Nanobody substitutions against a Lactiplantibacillus bacteriocin immunity protein

The binder, a 119-residue nanobody, covers a mostly helical face of a bacteriocin immunity protein from Lactiplantibacillus, along with a short connecting loop. All structures and outcomes here are computed predictions, and none comes from an experiment.

Target sequence: MCNVKSEVQGIIQDLYQELAPTAANQEIRAALLKAHQQLKQAPQLDHALIKRLTNDVTYNIFTKQLRLTPTENLLVSELLSVSHRLSA

Starting nanobody: EVQLVESGGGLVQAGGSLRLSCAASGFIGSLGVTGWYRQAPGKQRVVVASINSGGNTNYANSVKGRFTISRDNAKNTVYLQMNSLKPEDTAVYYCARISFFGDSFYFSWGQGTQVTVSS

Structure prediction before any mutation:
Amino acid sequence: MCNVKSEVQGIIQDLYQELAPTAANQEIRAALLKAHQQLKQAPQLDHALIKRLTNDVTYNIFTKQLRLTPTENLLVSELLSVSHRLSA
Amino acid sequence: EVQLVESGGGLVQAGGSLRLSCAASGFIGSLGVTGWYRQAPGKQRVVVASINSGGNTNYANSVKGRFTISRDNAKNTVYLQMNSLKPEDTAVYYCARISFFGDSFYFSWGQGTQVTVSS
């Protein structure tokens, strides 16, 4: 059933675990936790939630000029790829 | 390895309009964030607008309603339409891009283009 939902939940969980609990990462970590909790309550993937999460993450990286580890980069790119597919 | 070239800056009277272009070349991934920063004399470089590969846009509060960011994927170009320009908008405008290539990440800057708004 929701292979895409499971994919997104895995990305969110992994990225939250990878991001160190620093002040610079706090907004992104908070957004990931909120999205995680909201997806648990929904029977189906909420496309708008994923687009908002992806926007919040990428905007924070851009505006704060965050430097990500290779693992974090991969997870963000996967999230952005899913969000792109859902925009179709 | 992404090169960014800005164009479209210049001198304009208050109330006028300009359109900035940011053309990307080199290894341009399909995933990323492109946007504009500006730096006024004696000030820190600050974000103006951004657009991600999913089409989401964000604007600084000082430019909402006056500036519009857009992109043309066929040309690998991002535009900043600046309307109702004010002297406070005078700055060097820099294009910036985050490009994602799997586990790799590049943050690239253009050389900047001067925008001067006279009263």

Numbering runs sequentially along each chain and follows no antibody scheme. Each mutant is made from, and compared with, the parent, meaning the best design so far. Its substitutions are dropped unless it becomes the new parent.

Predicted engagement of the target by the p.Leu31Ile mutant wanes. In CDR1, Leu31 rests against target Ser77, Leu80 and Ser81, whereas isoleucine keeps only Leu80. Branching closer to the backbone probably covers this helix less well.

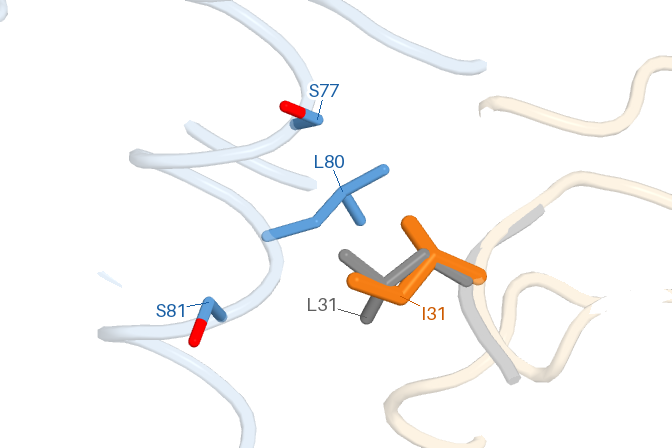
p.Leu31Ile, with the old side chain in gray, the new one in orange, and target Ser77, Leu80 and Ser81 in blue. These views use one predicted model apiece and draw its polar contacts as dashes; the description keeps to bonds found in a majority of the models.

The sequence containing p.Leu31Pro/p.Gly35Phe is predicted to bind far more loosely. No reliable binding pose emerges. Proline may distort CDR1, and phenylalanine may crowd target Phe62, which binder Gly35 only grazes, but their effects cannot be separated.

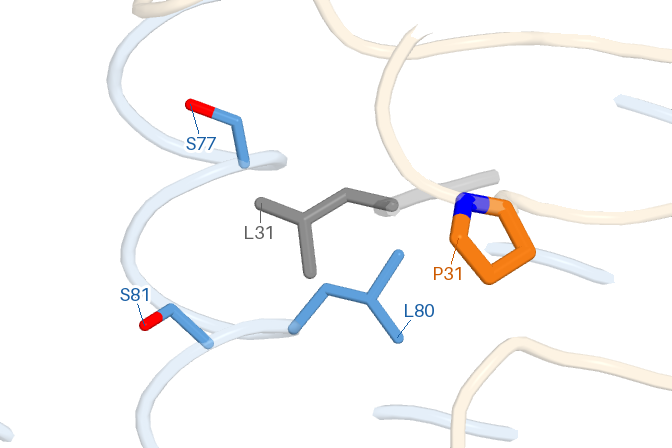
p.Leu31Pro laid onto the parent's pose, with target Ser77, Leu80 and Ser81.

The p.Ser50Ile mutant is classed as strongly reducing predicted affinity. The small Ser50 of CDR2 lies against target Phe62, and with isoleucine the nanobody cannot be placed with confidence. There may be too little room for a branched side chain.

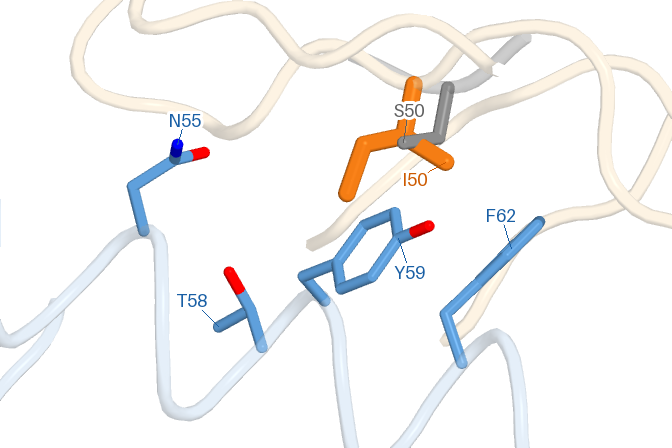
p.Ser50Ile with target Asn55, Thr58, Tyr59 and Phe62.

Modelled engagement weakens with p.Ser53Ala. The backbone of this CDR2 serine hydrogen-bonds to target His84, which alanine merely brushes. Since the bond comes from the backbone, the hydroxyl may act indirectly by shaping the loop.

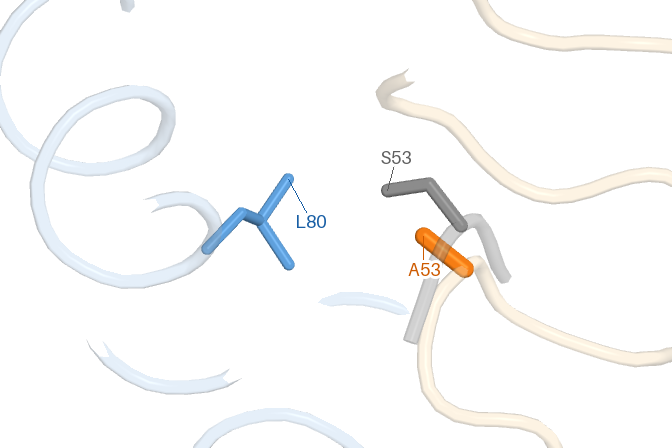
p.Ser53Ala with target Leu80.

The sequence containing p.Gly102Asn is expected to bind more loosely. Gly102 in CDR3 skims target Asn73, Leu74 and Ser77. Asparagine finds no lasting partner, and binder Asp103 loses its backbone hydrogen bond to target Asn73. Despite contacts gained elsewhere, the loop seems to fit best with glycine.

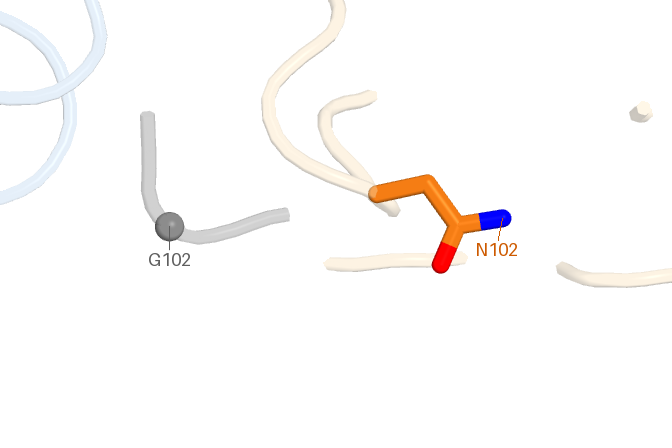
p.Gly102Asn, with the parent laid onto the new pose and no target residue near enough to draw.

The prediction for p.Asn52Tyr is strongly affinity-reducing. Asn52 in CDR2 hydrogen-bonds to target Thr58, while the mutant has no dependable pose. A large ring is probably a poor replacement for a compact amide here.

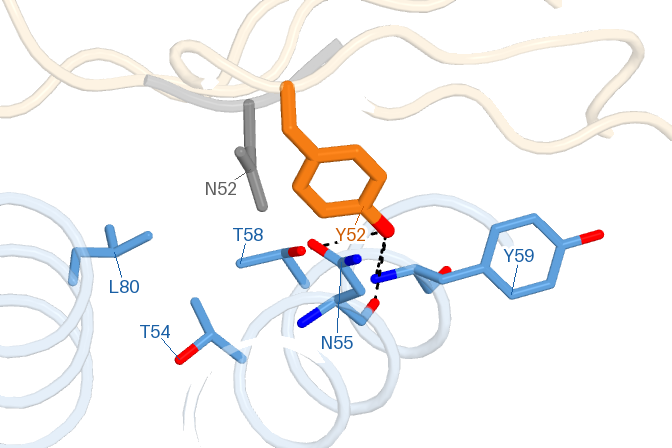
p.Asn52Tyr with target Thr54, Asn55, Thr58, Tyr59 and Leu80.

Computed engagement by the p.Asn52Pro/p.Ile98Phe mutant declines. Proline gives up the hydrogen bond to target Thr58, and neighbouring CDR2 bonds rearrange. In CDR3, Phe98 keeps isoleucine's contacts with target Ile61 and Phe62 and adds Thr58. The lost bond may outweigh that gain, though neither substitution is tested alone.

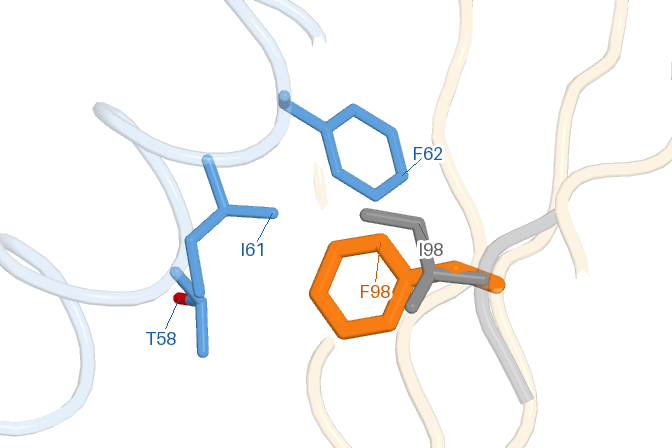
p.Ile98Phe with target Thr58, Ile61 and Phe62.

With p.Asn52Thr, the nanobody is predicted to bind more loosely. Threonine is polar but scarcely reaches target Thr58, and the hydrogen bond disappears. Asparagine's length and geometry appear to matter as well as its polarity.

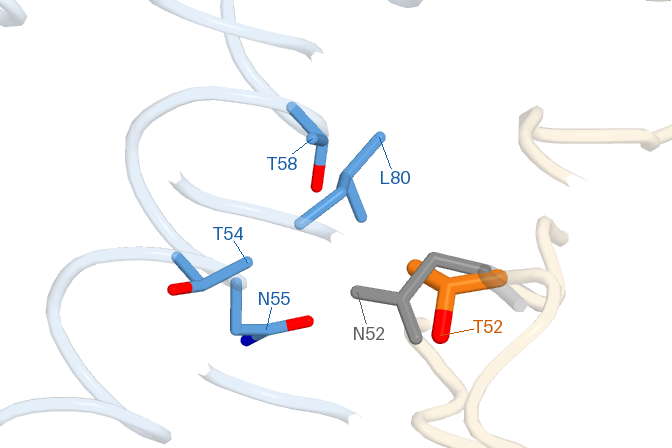
p.Asn52Thr with target Thr54, Asn55, Thr58 and Leu80.

The p.Gly102Met mutant is computed to be strongly affinity-reducing. Glycine's light contact with target Asn73, Leu74 and Ser77 gives way to an uncertain pose. As with asparagine, a side chain may keep CDR3 from approaching the helix.

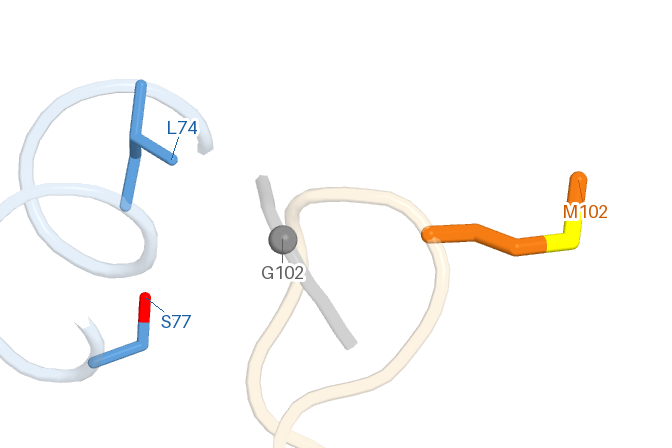
p.Gly102Met laid onto the parent's pose, with target Leu74 and Ser77.

Predicted engagement falls sharply with p.Phe100Leu. Phe100 in CDR3 spreads across target Val76, Ser77 and Leu80, and leucine yields no convincing complex. Hydrophobicity alone seems insufficient without the ring's breadth.

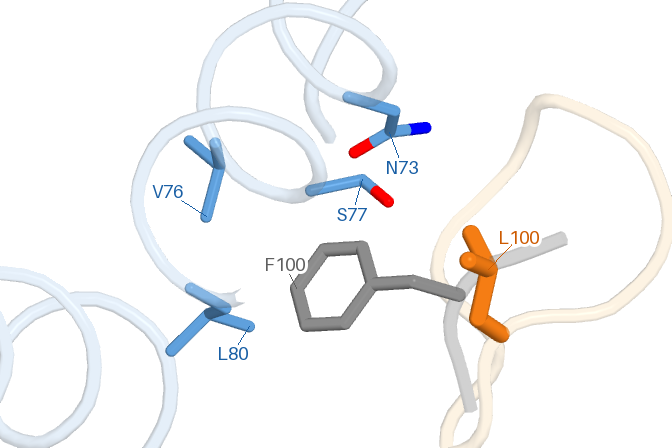
p.Phe100Leu with target Asn73, Val76, Ser77 and Leu80.

The sequence containing p.Gly54Tyr is modelled as binding more loosely. Gly54 in CDR2 hardly meets target Ser87, whereas tyrosine lies against target Lys51, Thr54 and Ser83 and hydrogen-bonds to the Lys51 backbone. However, binder Asn52 loses its bond to target Thr58, and binder Leu31 and Phe100 lose some packing. The ring may gain its contacts by displacing more useful ones.

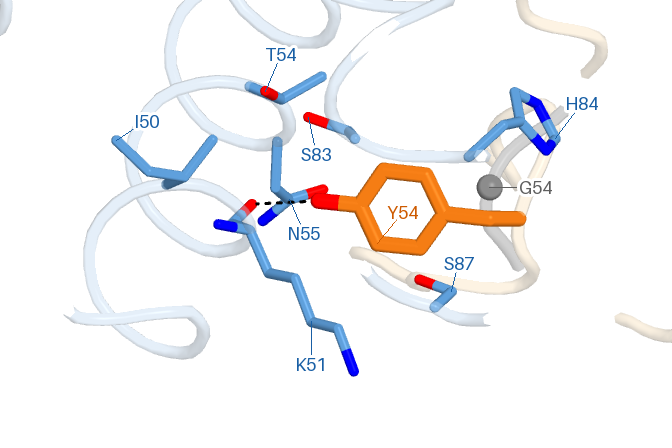
p.Gly54Tyr with target residues including Lys51, Thr54, Ser83 and Ser87.

The p.Phe105Gln mutant is predicted to be affinity-enhancing and becomes the parent. Phe105 in CDR3 leans on target Ile61 and Asn73. Glutamine contacts target Arg67, Leu68 and Asn73 and hydrogen-bonds to the backbone of Leu66 and Leu68, while binder Phe100 picks up target Ile61. An amide can pair with a loop's exposed backbone as a phenyl ring cannot, which likely explains the gain.

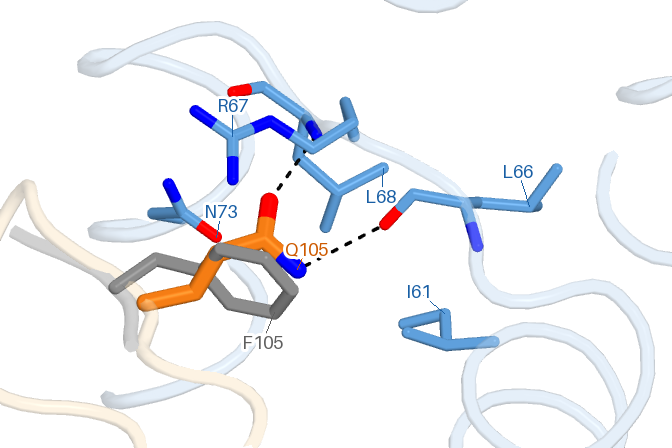
p.Phe105Gln with target Ile61, Leu66, Arg67, Leu68 and Asn73.

Modelled engagement by the p.Val33Phe mutant drops steeply. Val33 in CDR1 sits against target Thr58 and Phe62. Phenylalanine also reaches target Tyr59, but the hydrogen bond from binder Asn52 moves from target Thr58 to Asn55, and binder Leu31 leaves target Ser77. The ring appears to push its neighbours out of place.

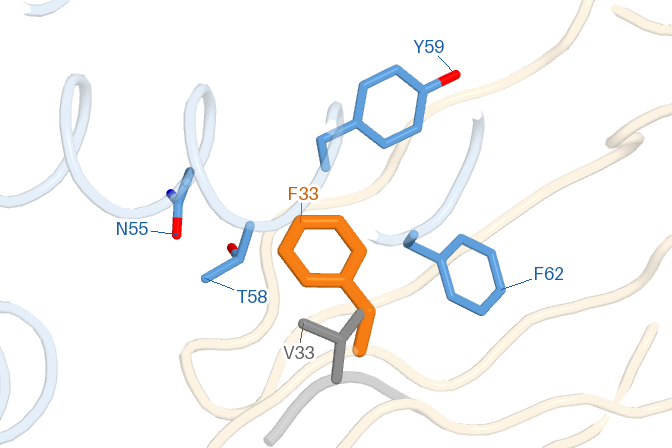
p.Val33Phe with target Asn55, Thr58, Tyr59 and Phe62.

The sequence containing p.Gly35Tyr/p.Phe100Glu is expected to bind far more loosely. Its placement on the target is unresolved. Glutamate brings a charge to where binder Phe100 covers hydrophobic target Ile61, Val76 and Leu80, and tyrosine adds bulk beside target Phe62. Either or both could be responsible.

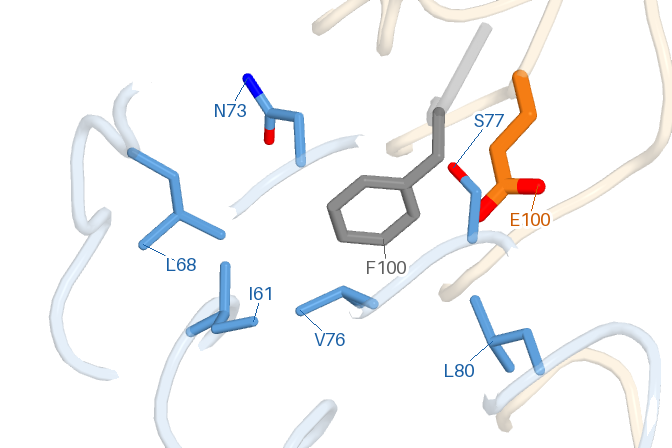
p.Phe100Glu laid onto the parent's pose, with target residues including Ile61, Val76 and Leu80.

The p.Ser104Thr mutant is computed to be roughly affinity-neutral, so the parent stays. Either residue at this CDR3 position only brushes target Asn73. Binder Gln105 loses packing against target Arg67 and Leu68 but retains its hydrogen bonds, which may matter more.

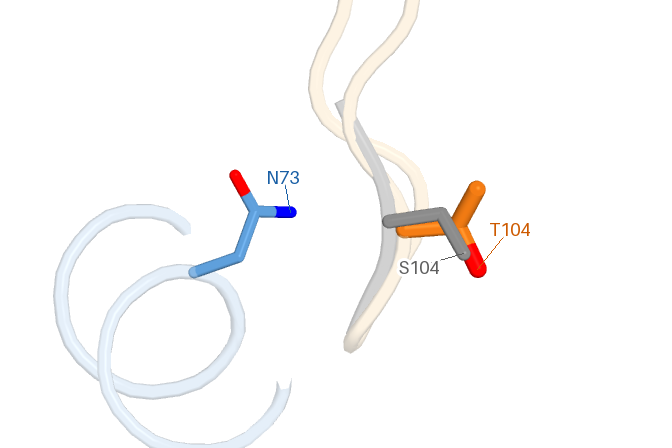
p.Ser104Thr with target Asn73.

Predicted engagement wanes greatly with p.Ser50Trp/p.Asn58Val, both in CDR2. Tryptophan extends serine's contacts with target Tyr59 and Phe62 to Asn55 and Thr58. Valine keeps target Tyr59 but cannot hydrogen-bond to Asn55, and binder Asn52 loses its bond to target Thr58. Added bulk apparently fails to repay the polar losses, though each substitution's share is unknown.

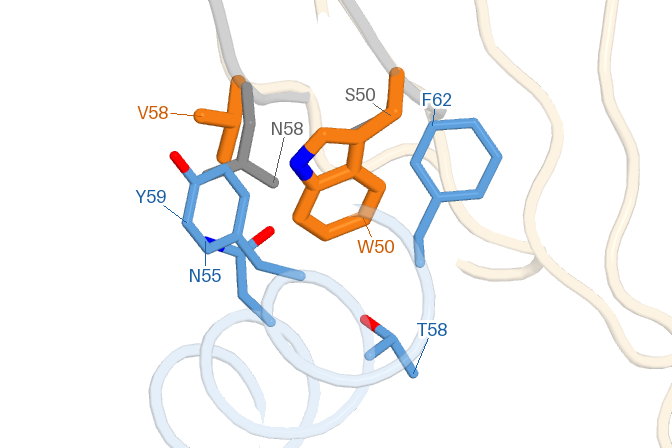
p.Ser50Trp/p.Asn58Val with target Asn55, Thr58, Tyr59 and Phe62.

The sequence containing p.Val33Ile/p.Tyr106Thr is predicted to bind more tightly and becomes the parent. Isoleucine keeps valine's contacts with target Thr58 and Phe62, perhaps filling the space more snugly. CDR3 position 106 has no stable target contact before or after. Binder Asn56 gains target Lys51, while binder Asp103 loses its backbone bond to target Asn73. Neither substitution can be credited alone.

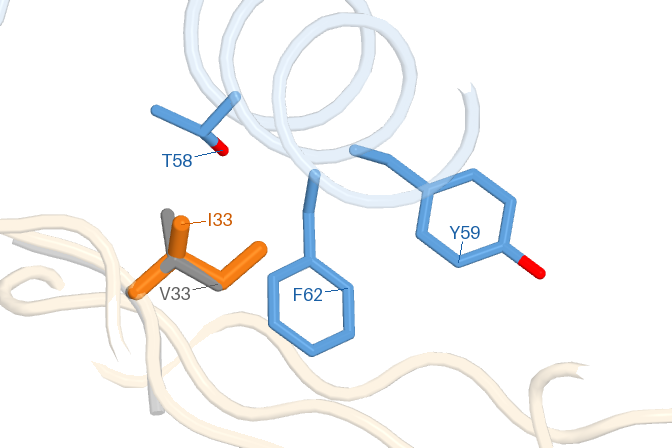
p.Val33Ile with target Thr58, Tyr59 and Phe62.

The p.Gly29Pro mutant is modelled as affinity-enhancing and is carried forward. Neither residue at this CDR1 position holds a target contact, so direct contacts do not explain the result. Proline may stiffen the loop in a useful shape. Over in CDR3, the backbones of Gly102 and Ser104 gain hydrogen bonds to target Asn73.

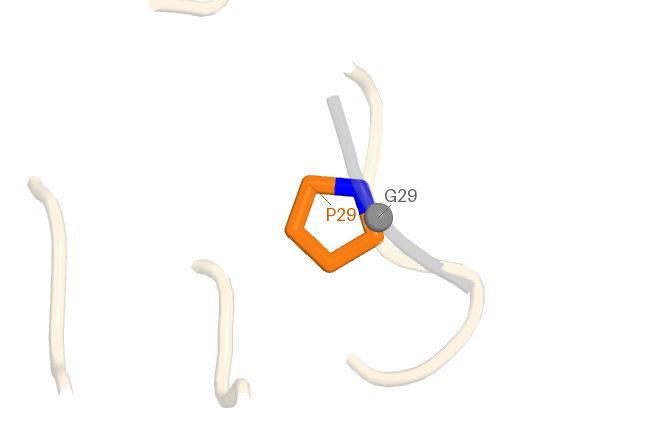
p.Gly29Pro, with no target residue near enough to draw.

When p.Gly54Tyr is made in this parent, predicted engagement wanes. The backbone of binder Gly54 now hydrogen-bonds to target Lys51. Tyrosine trades that bond for packing against target Lys51, Thr54, Ser83 and Ser87, and binder Asn56 loses touch with Lys51. In both backgrounds, glycine seems to let CDR2 settle better.

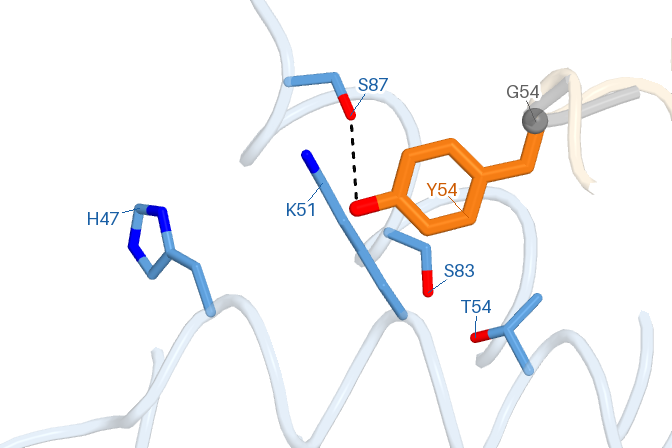
p.Gly54Tyr with target His47, Lys51, Thr54, Ser83 and Ser87.

The best design overall is p.Gly29Pro/p.Val33Ile/p.Phe105Gln/p.Tyr106Thr. It is predicted to bind far better than the starting nanobody, and its interface is modelled with confidence.

Final nanobody: EVQLVESGGGLVQAGGSLRLSCAASGFIPSLGITGWYRQAPGKQRVVVASINSGGNTNYANSVKGRFTISRDNAKNTVYLQMNSLKPEDTAVYYCARISFFGDSQTFSWGQGTQVTVSS

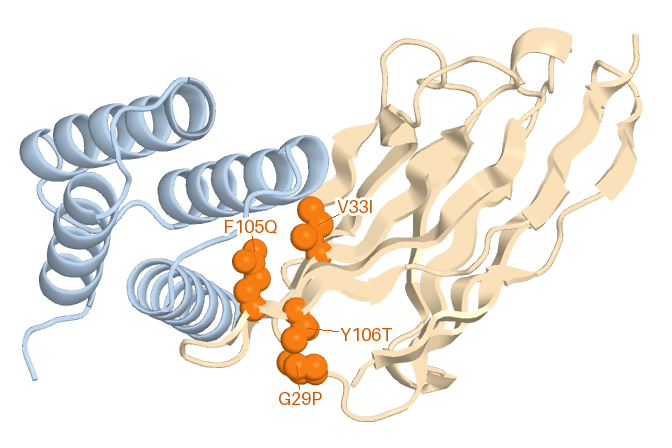
The final complex, with the target in pale blue, the binder in pale orange and side chains that differ from the start as orange spheres.

The predictions favor a binder that surrounds target Phe62 without crowding it, here through Ile33, Tyr37, Val47, Ser50, Ala96 and Ile98. Binder position 33 suits a medium aliphatic side chain and position 50 a small one. The nearby hydrophobic patch of target Ile61, Val76 and Leu80 favors an aromatic ring at binder position 100, with leucine at 31 alongside.

Around that core, the predictions favor well-placed hydrogen bonds: binder Asn52 to target Thr58, binder Asn58 to target Asn55, and binder Gln105 to the backbone of target Leu66 and Leu68. They also favor glycine at binder positions 54 and 102, where the backbone itself meets the target, and proline at 29, outside the contact surface. They disfavor bulk at binder positions 33, 50, 54 and 102, and possibly 35, as well as replacing Asn52 or Phe100. Extra packing that costs the hydrogen bond to target Thr58 consistently comes with weaker predicted binding.